# Nanobody variants against an Actinoplanes DUF3455 protein

The target is a DUF3455 domain-containing protein from Actinoplanes.

Target sequence: MAGVVATVAAVALNASAAEVPQSPGIPVPPVPESIAPKDGSTAIGVFRVTTGTQTYTCDTATGTFGAKSTPEARLAGAGGLVHHFAGPSWQYERDGSSVTGTMAKQSPREGTIPELLLTVTGHGGTGLLDRADQISRLQTSGGLRPTRTCSAGETVAVPYKAIYVFWDAP

Starting nanobody, numbered sequentially along the chain: EVQLVESGGGLVQAGGSLRLSCAASGSTLSDSKMRWYRQAPGKQRELVASIFIDGDTDYVDSVKGRFTISRDNAENTLYLQMNSLKPEDTAVYYCWDYDPPRGGKSYWGQGTQVTVSS

Predicted starting complex, target first:
């Protein structure tokens, strides 16, 4: 493929997982029934966004931002750190295991991007995330597409917060 | 000890069919979540299909409608029926078993080669 689509800026410095401060355990937030994971699922990881954005690109034809966004976020939880990036993809930094997902269901949340259930469609590496089948995005704030007009080629990274839960379905 | 042995791969013309088998020992498949993965040369291993303990199944979009995952609990064997095969399906196919009653560990088979010629 000619041309690297270069929105990946997150080559983190190599720190061993043992040197990274651990966040306190994060309880699984309430999950709206409309986006519930498969019955009997166990949360294998719960991570909150510590810094994150949803990046929107100007639709040249309309002069407004398109609805599609690209995530770039750092997540933290009791088990360590997760890098969340385009795909959408998540990589658990302690062991390098990763997942890619596709949105399956959403639940509107006033004033913010919606809460989501995603289905895992791919696994990389080996580790914690190997067992993940579904992912919830919960307790969202911010991240909304700007409503202003924009210029061709313009992008905007909109800050957001959320809690991500990785589910191991039975 | 859990052992998984894949079989049923081979060379097939585009449009053809194959049925892959994964015989399990040391694990009871009715209590397990199982998956098929595949890996083409020079590419990362990708998910193909999953089957859950309740019998629910998921597929990646590229194989939906062409592939069917199933298991036979009496034979303790996982299957992947692959129809309407395309050259892009050429890969080594692996079964994967996650067996919570046996310590919550995952196990991999050694793989079986599928080659689709046009």
């Amino acid at each position: 493929m000619a041309g690297v689509v270069a929105t990946v800026a997150a080559v983190a410095l190599n720190a061993s997982a043992a040197e990274v401060p651990q966040s306190p355990g994060i309880p699984v937030p309430p999950v709206p029934e409309s986006i519930a994971p498969k019955d009997g699922s166990t949360a294998i990881g719960v991570f909150r966004v510590t810094t994150g954005t949803q990046t929107y690109t100007c639709d040249t034809a309309t002069g407004t931002f398109g609805a599609k966004s690209t995530p770039e976020a750092r997540l933290a939880g009791a088990g360590g750190l997760v890098h969340h990036f385009a795909g959408p993809s998540w990589q658990y930094e302690r062991d390098g295991s990763s997942v890619t997902g596709t949105m399956a269901k959403q639940s509107p949340r006033e004033g913010t991007i919606p809460e989501l259930l995603l289905t895992v469609t791919g696994h990389g590496g080996t580790g914690l995330l190997d067992r993940a089948d579904q992912i919830s995005r919960l307790q969202t704030s911010g991240g909304l597409r700007p409503t202003r007009t924009c210029s061709a080629g313009e992008t905007v990274a909109v800050p957001y917060k959320a809690i991500y839960v990785f589910w191991d379905a039975p | 000890e859990v052992q998984l042995v894949e079989s049923g791969g081979g060379l097939v013309q585009a449009g053809g069919s194959l049925r892959l088998s994964c015989a399990a020992s040391g694990s009871t498949l009715s209590d397990s979540k199982m998956r098929w993965y595949r890996q083409a040369p020079g590419k990362q291993r990708e998910l193909v299909a999953s089957i859950f303990i309740d019998g629910d199944t998921d597929y990646v979009d590229s194989v939906k409608g062409r592939f069917t995952i199933s298991r036979d609990n009496a034979e303790n064997t996982l299957y992947l029926q692959m129809n309407s095969l395309k050259p892009e399906d050429t890969a080594v196919y692996y079964c994967w078993d996650y067996d919570p009653p046996r310590g919550g560990k995952s196990y991999w088979g050694q793989g079986t080669q599928v080659t689709v010629s046009s």

All structures and binding outcomes described here are model predictions, and none has been measured.

## 1. F52D and Y98L

With F52D in CDR2 and Y98L in CDR3, the nanobody is predicted to bind worse than its parent, the starting sequence. The F52 ring rests against target K38, D133, A169 and P170, whereas the small, charged D52 only grazes P170. L98 still lies against target R131 but lacks the hydroxyl for Y98's hydrogen bonds to R131 and target D168. The pose shifts, drawing framework residues Q44 and R45 toward target H123 while K33 and R35 in CDR1 lose some of their contacts.

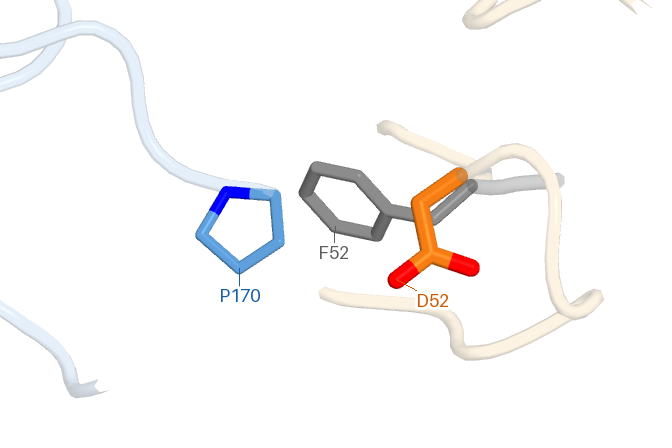
F52D near target P170, with the old binder laid onto the new pose; old side chains are gray, new ones orange and target residues blue. The close-ups each come from a single predicted structure, whose polar contacts are dashed; the text counts only contacts that most of the models share.

## 2. R35F, F52L and I53W

Combining R35F, F52L and I53W is expected to hurt binding severely. In the parent sequence, R35 forms a salt bridge with target D133 and hydrogen bonds to H123 and the backbone of D130 and A132, none of which a phenylalanine side chain can supply. Leucine also removes the ring at position 52, and tryptophan adds bulk beside target P170. The variant cannot be placed reliably on the target, so these explanations are inferred from the parent.

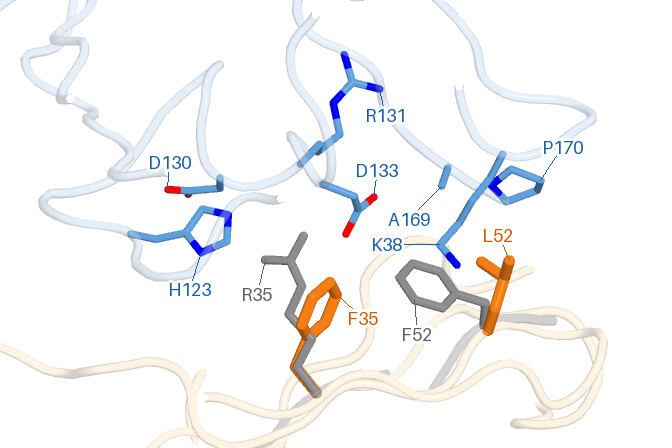
R35F and F52L laid onto the parent pose, with target K38, H123, D130, D133 and nearby residues.

## 3. R35Y, F52G and D56G

The variant carrying R35Y, F52G and D56G is predicted to bind far worse, and its position on the target is uncertain. Tyrosine can donate a hydrogen bond but has no positive charge to offer target D133. The glycines remove both the F52 ring and the CDR2 carboxylate, D56, that pairs with target K38. Any of these losses could contribute.

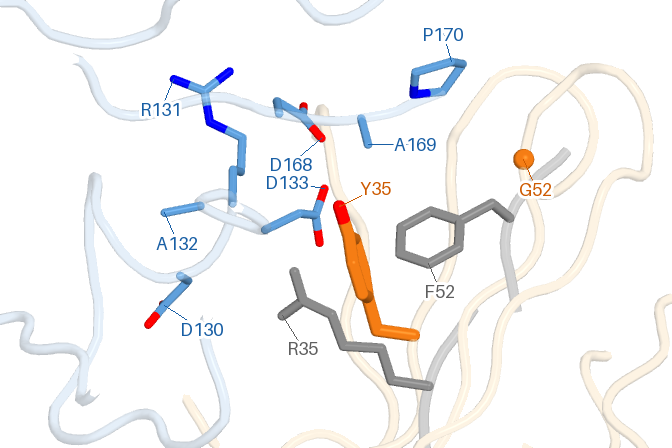
R35Y and F52G with target residues D130 to D133 and D168 to P170.

## 4. I53V, Y98R and K105I

Together, I53V, Y98R and K105I leave predicted binding about the same, and the parent sequence is retained. V53 lies against target P170 and keeps the backbone-to-backbone hydrogen bond with it, as isoleucine does. R98 exchanges the tyrosine's contacts with target R131 and D168 for a salt bridge to D168, while binder K33 loses its bond to the R131 backbone. These gains and losses may offset each other. Position 105 in CDR3 has no lasting target contact with either residue.

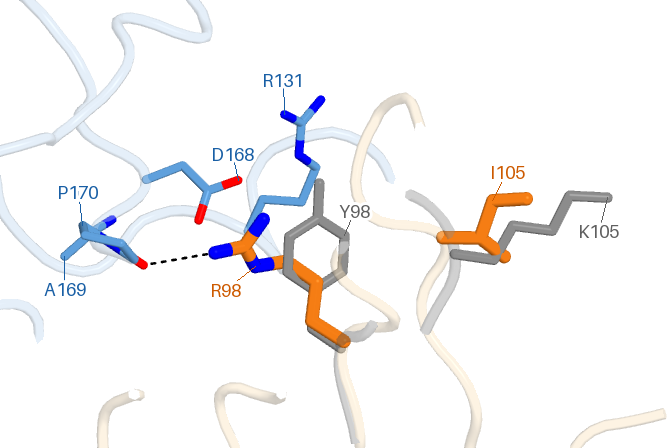
Y98R and K105I with target R131, D168, A169 and P170.

## 5. F52N and Y98K

Pairing F52N with Y98K is expected to hurt considerably. N52 merely brushes target P170, giving up the broad contact of the ring. K98 forms a salt bridge with target D168 but also sits against the like-charged R131. The pose moves, and binder K33 and R35 lose their bonds to the backbone of target R131 and D130, respectively. New framework hydrogen bonds, from R45 to target G125 and from W108 to D130, apparently do not compensate.

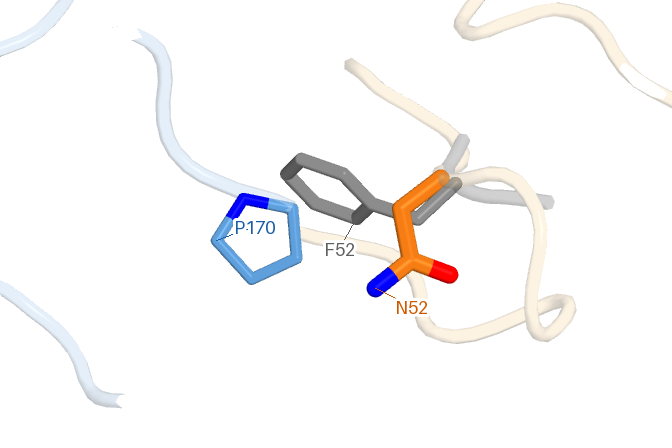
F52N near target P170, with the old binder laid onto the new pose.

## 6. R35N, F52Y and I53V

Predicted binding is much worse with R35N, F52Y and I53V, and no dependable pose emerges. Asparagine is polar, but it is neutral and probably too short to span target H123, D130 and D133 as arginine does. I53V preserves its contacts in variant 4, making it a less likely cause. F52Y keeps a ring, and its effect cannot be separated from that of R35N.

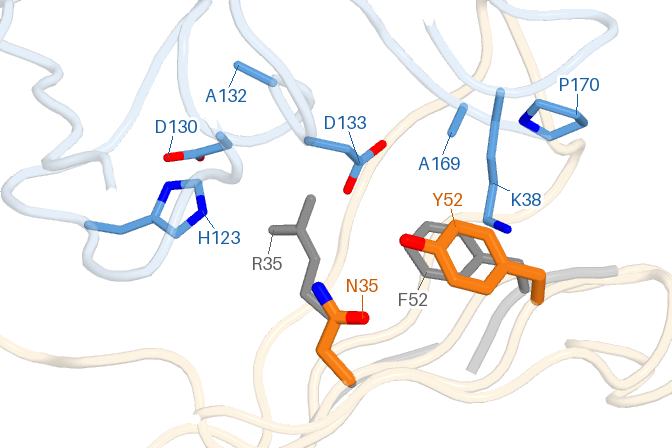
F52Y and R35N with target K38, H123, D130, D133, P170 and their neighbors.

## 7. K33R, R35H and F52D

K33R, R35H and F52D give a variant predicted to bind far worse, with no clear placement on the target. In the parent sequence, K33 bridges target D133 and D168 and donates hydrogen bonds to the backbone of R131 and A169. Arginine keeps the charge, but its broader tip may not fit this arrangement. H35 is shorter than arginine and mostly uncharged, and D52 would put a negative charge near D133.

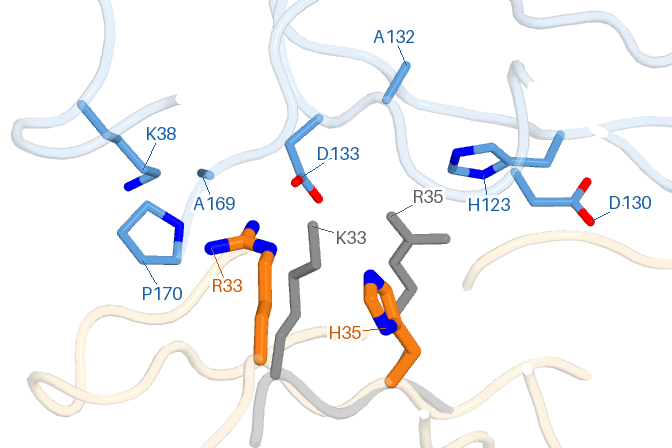
K33R and R35H laid onto the parent pose, with target H123, D130, D133, A169 and nearby residues.

## 8. I53R, Y98V and P100R

The combination of I53R, Y98V and P100R is expected to help, and this variant becomes the parent sequence. Binder P100 in CDR3 makes no persistent contact, but R100 reaches a salt bridge with target D168 and a hydrogen bond to the A169 backbone, despite lying near the positive R131. V98 gives up the tyrosine's hydrogen bonds and only skims R131. R53 preserves the contacts with target P170. The new reach of R100 is a plausible source of the gain, although no mutation is tested alone.

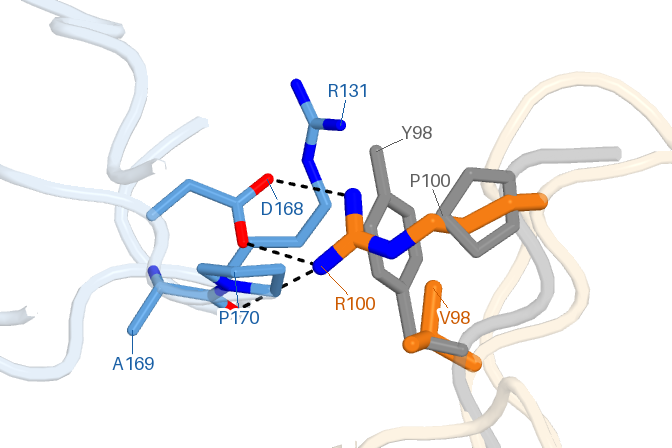
P100R and Y98V with target R131, D168, A169 and P170.

## 9. F52D, V98I and S106H

On the new parent, F52D, V98I and S106H are predicted to make binding much worse, and the pose is unresolved. Binder V98 and S106 have only marginal contacts, with target R131 and D130 respectively, although larger residues could crowd CDR3. The more evident loss is F52, whose ring covers target K38, D133 and A169 and is again replaced by a carboxylate.

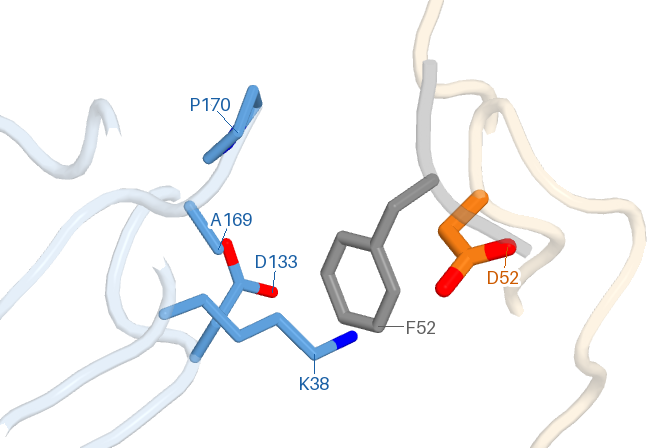
F52D with target K38, D133, A169 and P170.

## 10. R35P and D56N

A large loss of binding is predicted for R35P with D56N, and the model finds no reliable arrangement. Proline removes the arginine's interactions with target H123, D130, A132 and D133, and may distort the nanobody's own backbone. N56 resembles aspartate in shape but lacks the charge for a salt bridge with target K38.

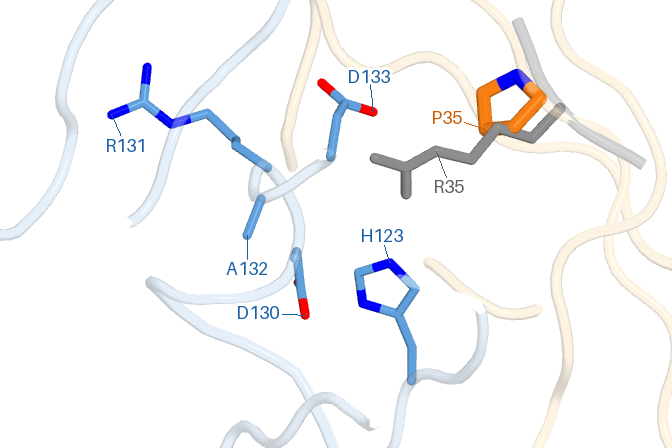
R35P with target H123 and D130 to D133.

## 11. R35K, D58N and R100L

The variant with R35K, D58N and R100L is predicted to bind worse. K35 retains the salt bridge to target D133 but not the hydrogen bonds to H123, D130 and A132, suggesting that arginine's branched tip matters as well as its charge. In the parent sequence, D58 of CDR2 pairs with target K38, whereas N58 only brushes target T119. L100 loses the links to target D168 and A169. The pose shifts, bringing binder Q44 and R45 to H123 and breaking the backbone bond between binder R53 and target P170.

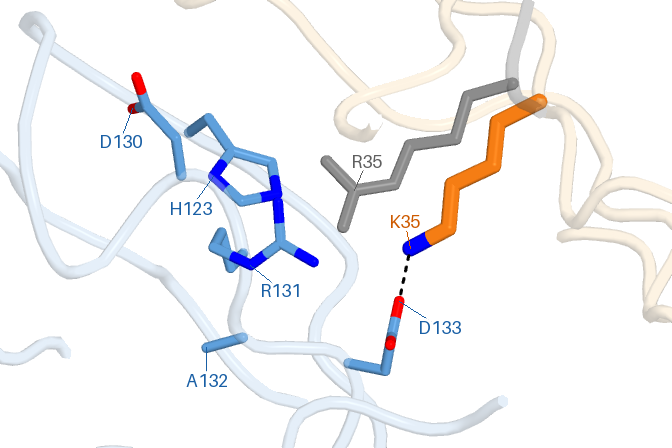
R35K with target H123, D130, R131, A132 and D133.

## 12. F52Q, R53L and D58W

F52Q, R53L and D58W together are expected to hurt badly. Q52 makes a hydrogen bond to target D133 in place of the ring's wider contact. L53 stays against target P170 without the backbone bond, and W58 settles on target T121 instead of pairing with K38. In the displaced pose, binder D54 picks up K38, but R35 loses its bond to target A132 and framework Y37 its bond to H123. The new contacts seem a poor substitute for the old.

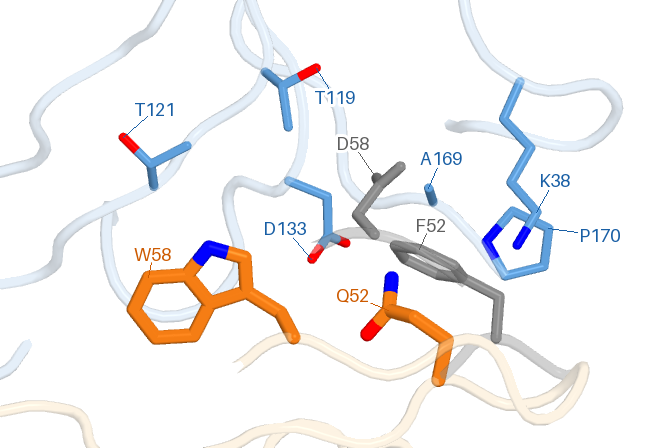
F52Q and D58W with target K38, T119, T121, D133, A169 and P170.

## 13. S32G and G104N

With S32G in CDR1 and G104N in CDR3, the nanobody is predicted to bind better, and both mutations enter the parent sequence. G104 hardly reaches target R131, while asparagine supplies an uncharged side chain that rests against it. G32 lightly touches target P170, where serine has no stable contact. Closer coverage of R131 may explain the gain, but a change in CDR1 flexibility could also contribute.

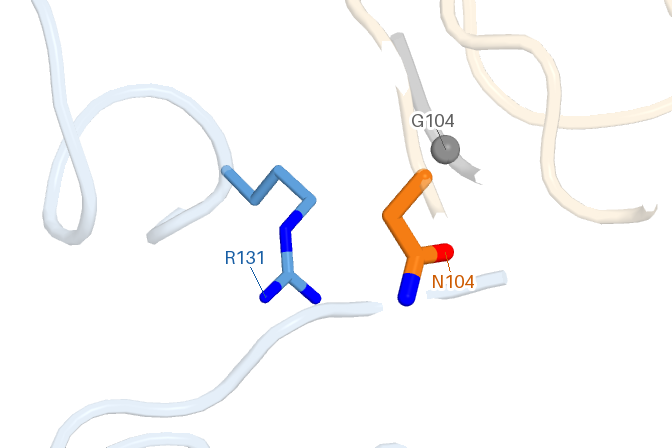
G104N beside target R131.

## 14. R53V, D58A and N104G

Introducing R53V, D58A and N104G is expected to hurt substantially. V53 keeps both the side-chain contact and the backbone bond with target P170. A58, however, loses the salt bridge to target K38, and G104 gives up most of the contact with target R131. Binder Y37 also loses its hydrogen bond to target H123, which framework L47 now contacts. The contacts point more toward positions 58 and 104 than toward 53.

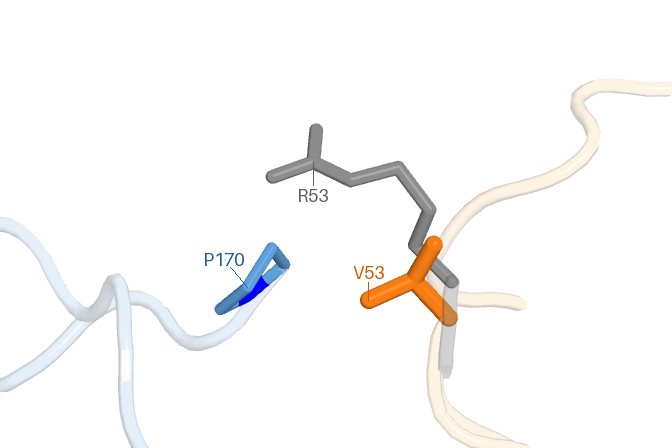
R53V beside target P170.

## 15. R53D and N104T

The pair R53D and N104T is predicted to bind far worse than the parent sequence. D53 remains against target P170 but loses the backbone hydrogen bond, and the branched T104 makes only slight contact with target R131. Binder L47 and S106 gain hydrogen bonds to target T121 and D130, respectively, and R100 no longer lies close to R131. These mixed changes do not fully explain so large a drop.

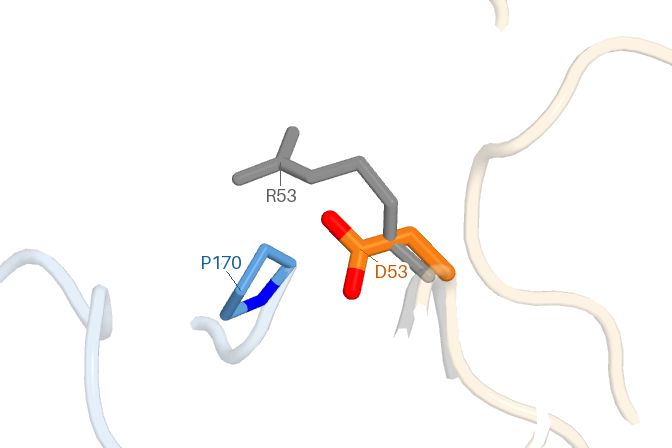
R53D beside target P170.

## 16. F52R and R100K

F52R with R100K is expected to hurt binding greatly. R52 contacts target P170 but places a positive charge near target K38, where the phenylalanine is neutral. K100 keeps its charge yet holds neither D168 nor A169 of the target, perhaps because lysine lacks arginine's reach and spread of hydrogen-bond donors. Binder K33 and R35 also lose some of their original contacts, while Q44 and R45 gain bonds to target T100 and H123.

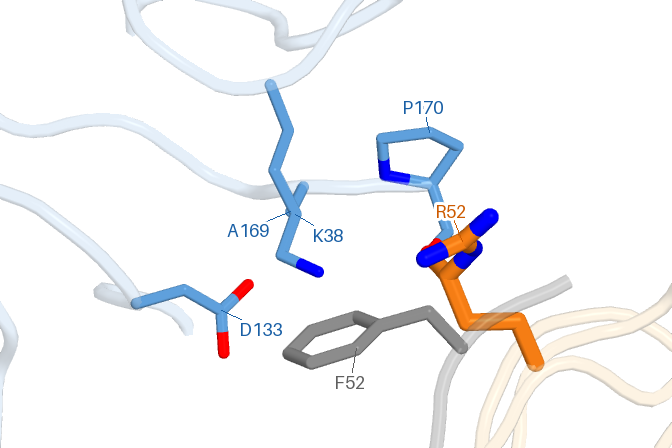
F52R with target K38, D133, A169 and P170.

## The resulting design

The best design is variant 13, which carries S32G, I53R, Y98V, P100R and G104N. It is predicted to bind far better than the starting nanobody, and its interface is modelled with confidence.

Final sequence: EVQLVESGGGLVQAGGSLRLSCAASGSTLSDGKMRWYRQAPGKQRELVASIFRDGDTDYVDSVKGRFTISRDNAENTLYLQMNSLKPEDTAVYYCWDVDRPRGNKSYWGQGTQVTVSS

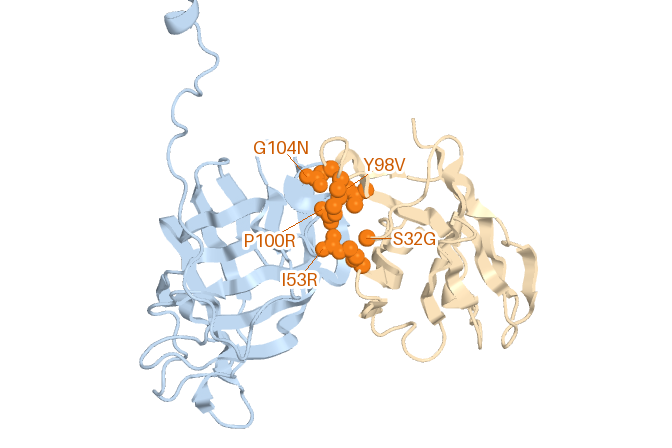
The final complex, with the target in pale blue, the binder in pale orange and side chains that differ from the start as orange spheres.

## What the target wants from a binder

The predictions favor positive side chains that engage target D133 and D168 while also donating hydrogen bonds to the nearby backbone. Binder K33, R35 and R100 fill these roles, and lysine does not reproduce arginine's contacts at 35 or 100. Phenylalanine at 52 covers target K38, D133 and A169, and aspartates at 56 and 58 pair with K38. Framework Y37 and L47 lie against target H123 and T121.

Position 53 appears to work largely through its backbone bond to target P170, which isoleucine, valine and arginine all support. Target R131 is covered by the modest, uncharged V98 and N104, and the tyrosine at 98 is dispensable when R53 and R100 are present.

The predictions argue against replacing R35 or F52, removing the negative charges facing K38 or putting a positive one at 52, and exchanging N104 for glycine or threonine. Because every variant combines mutations, these preferences are inferred from recurring patterns, and the evidence is most extensive for R35 and F52.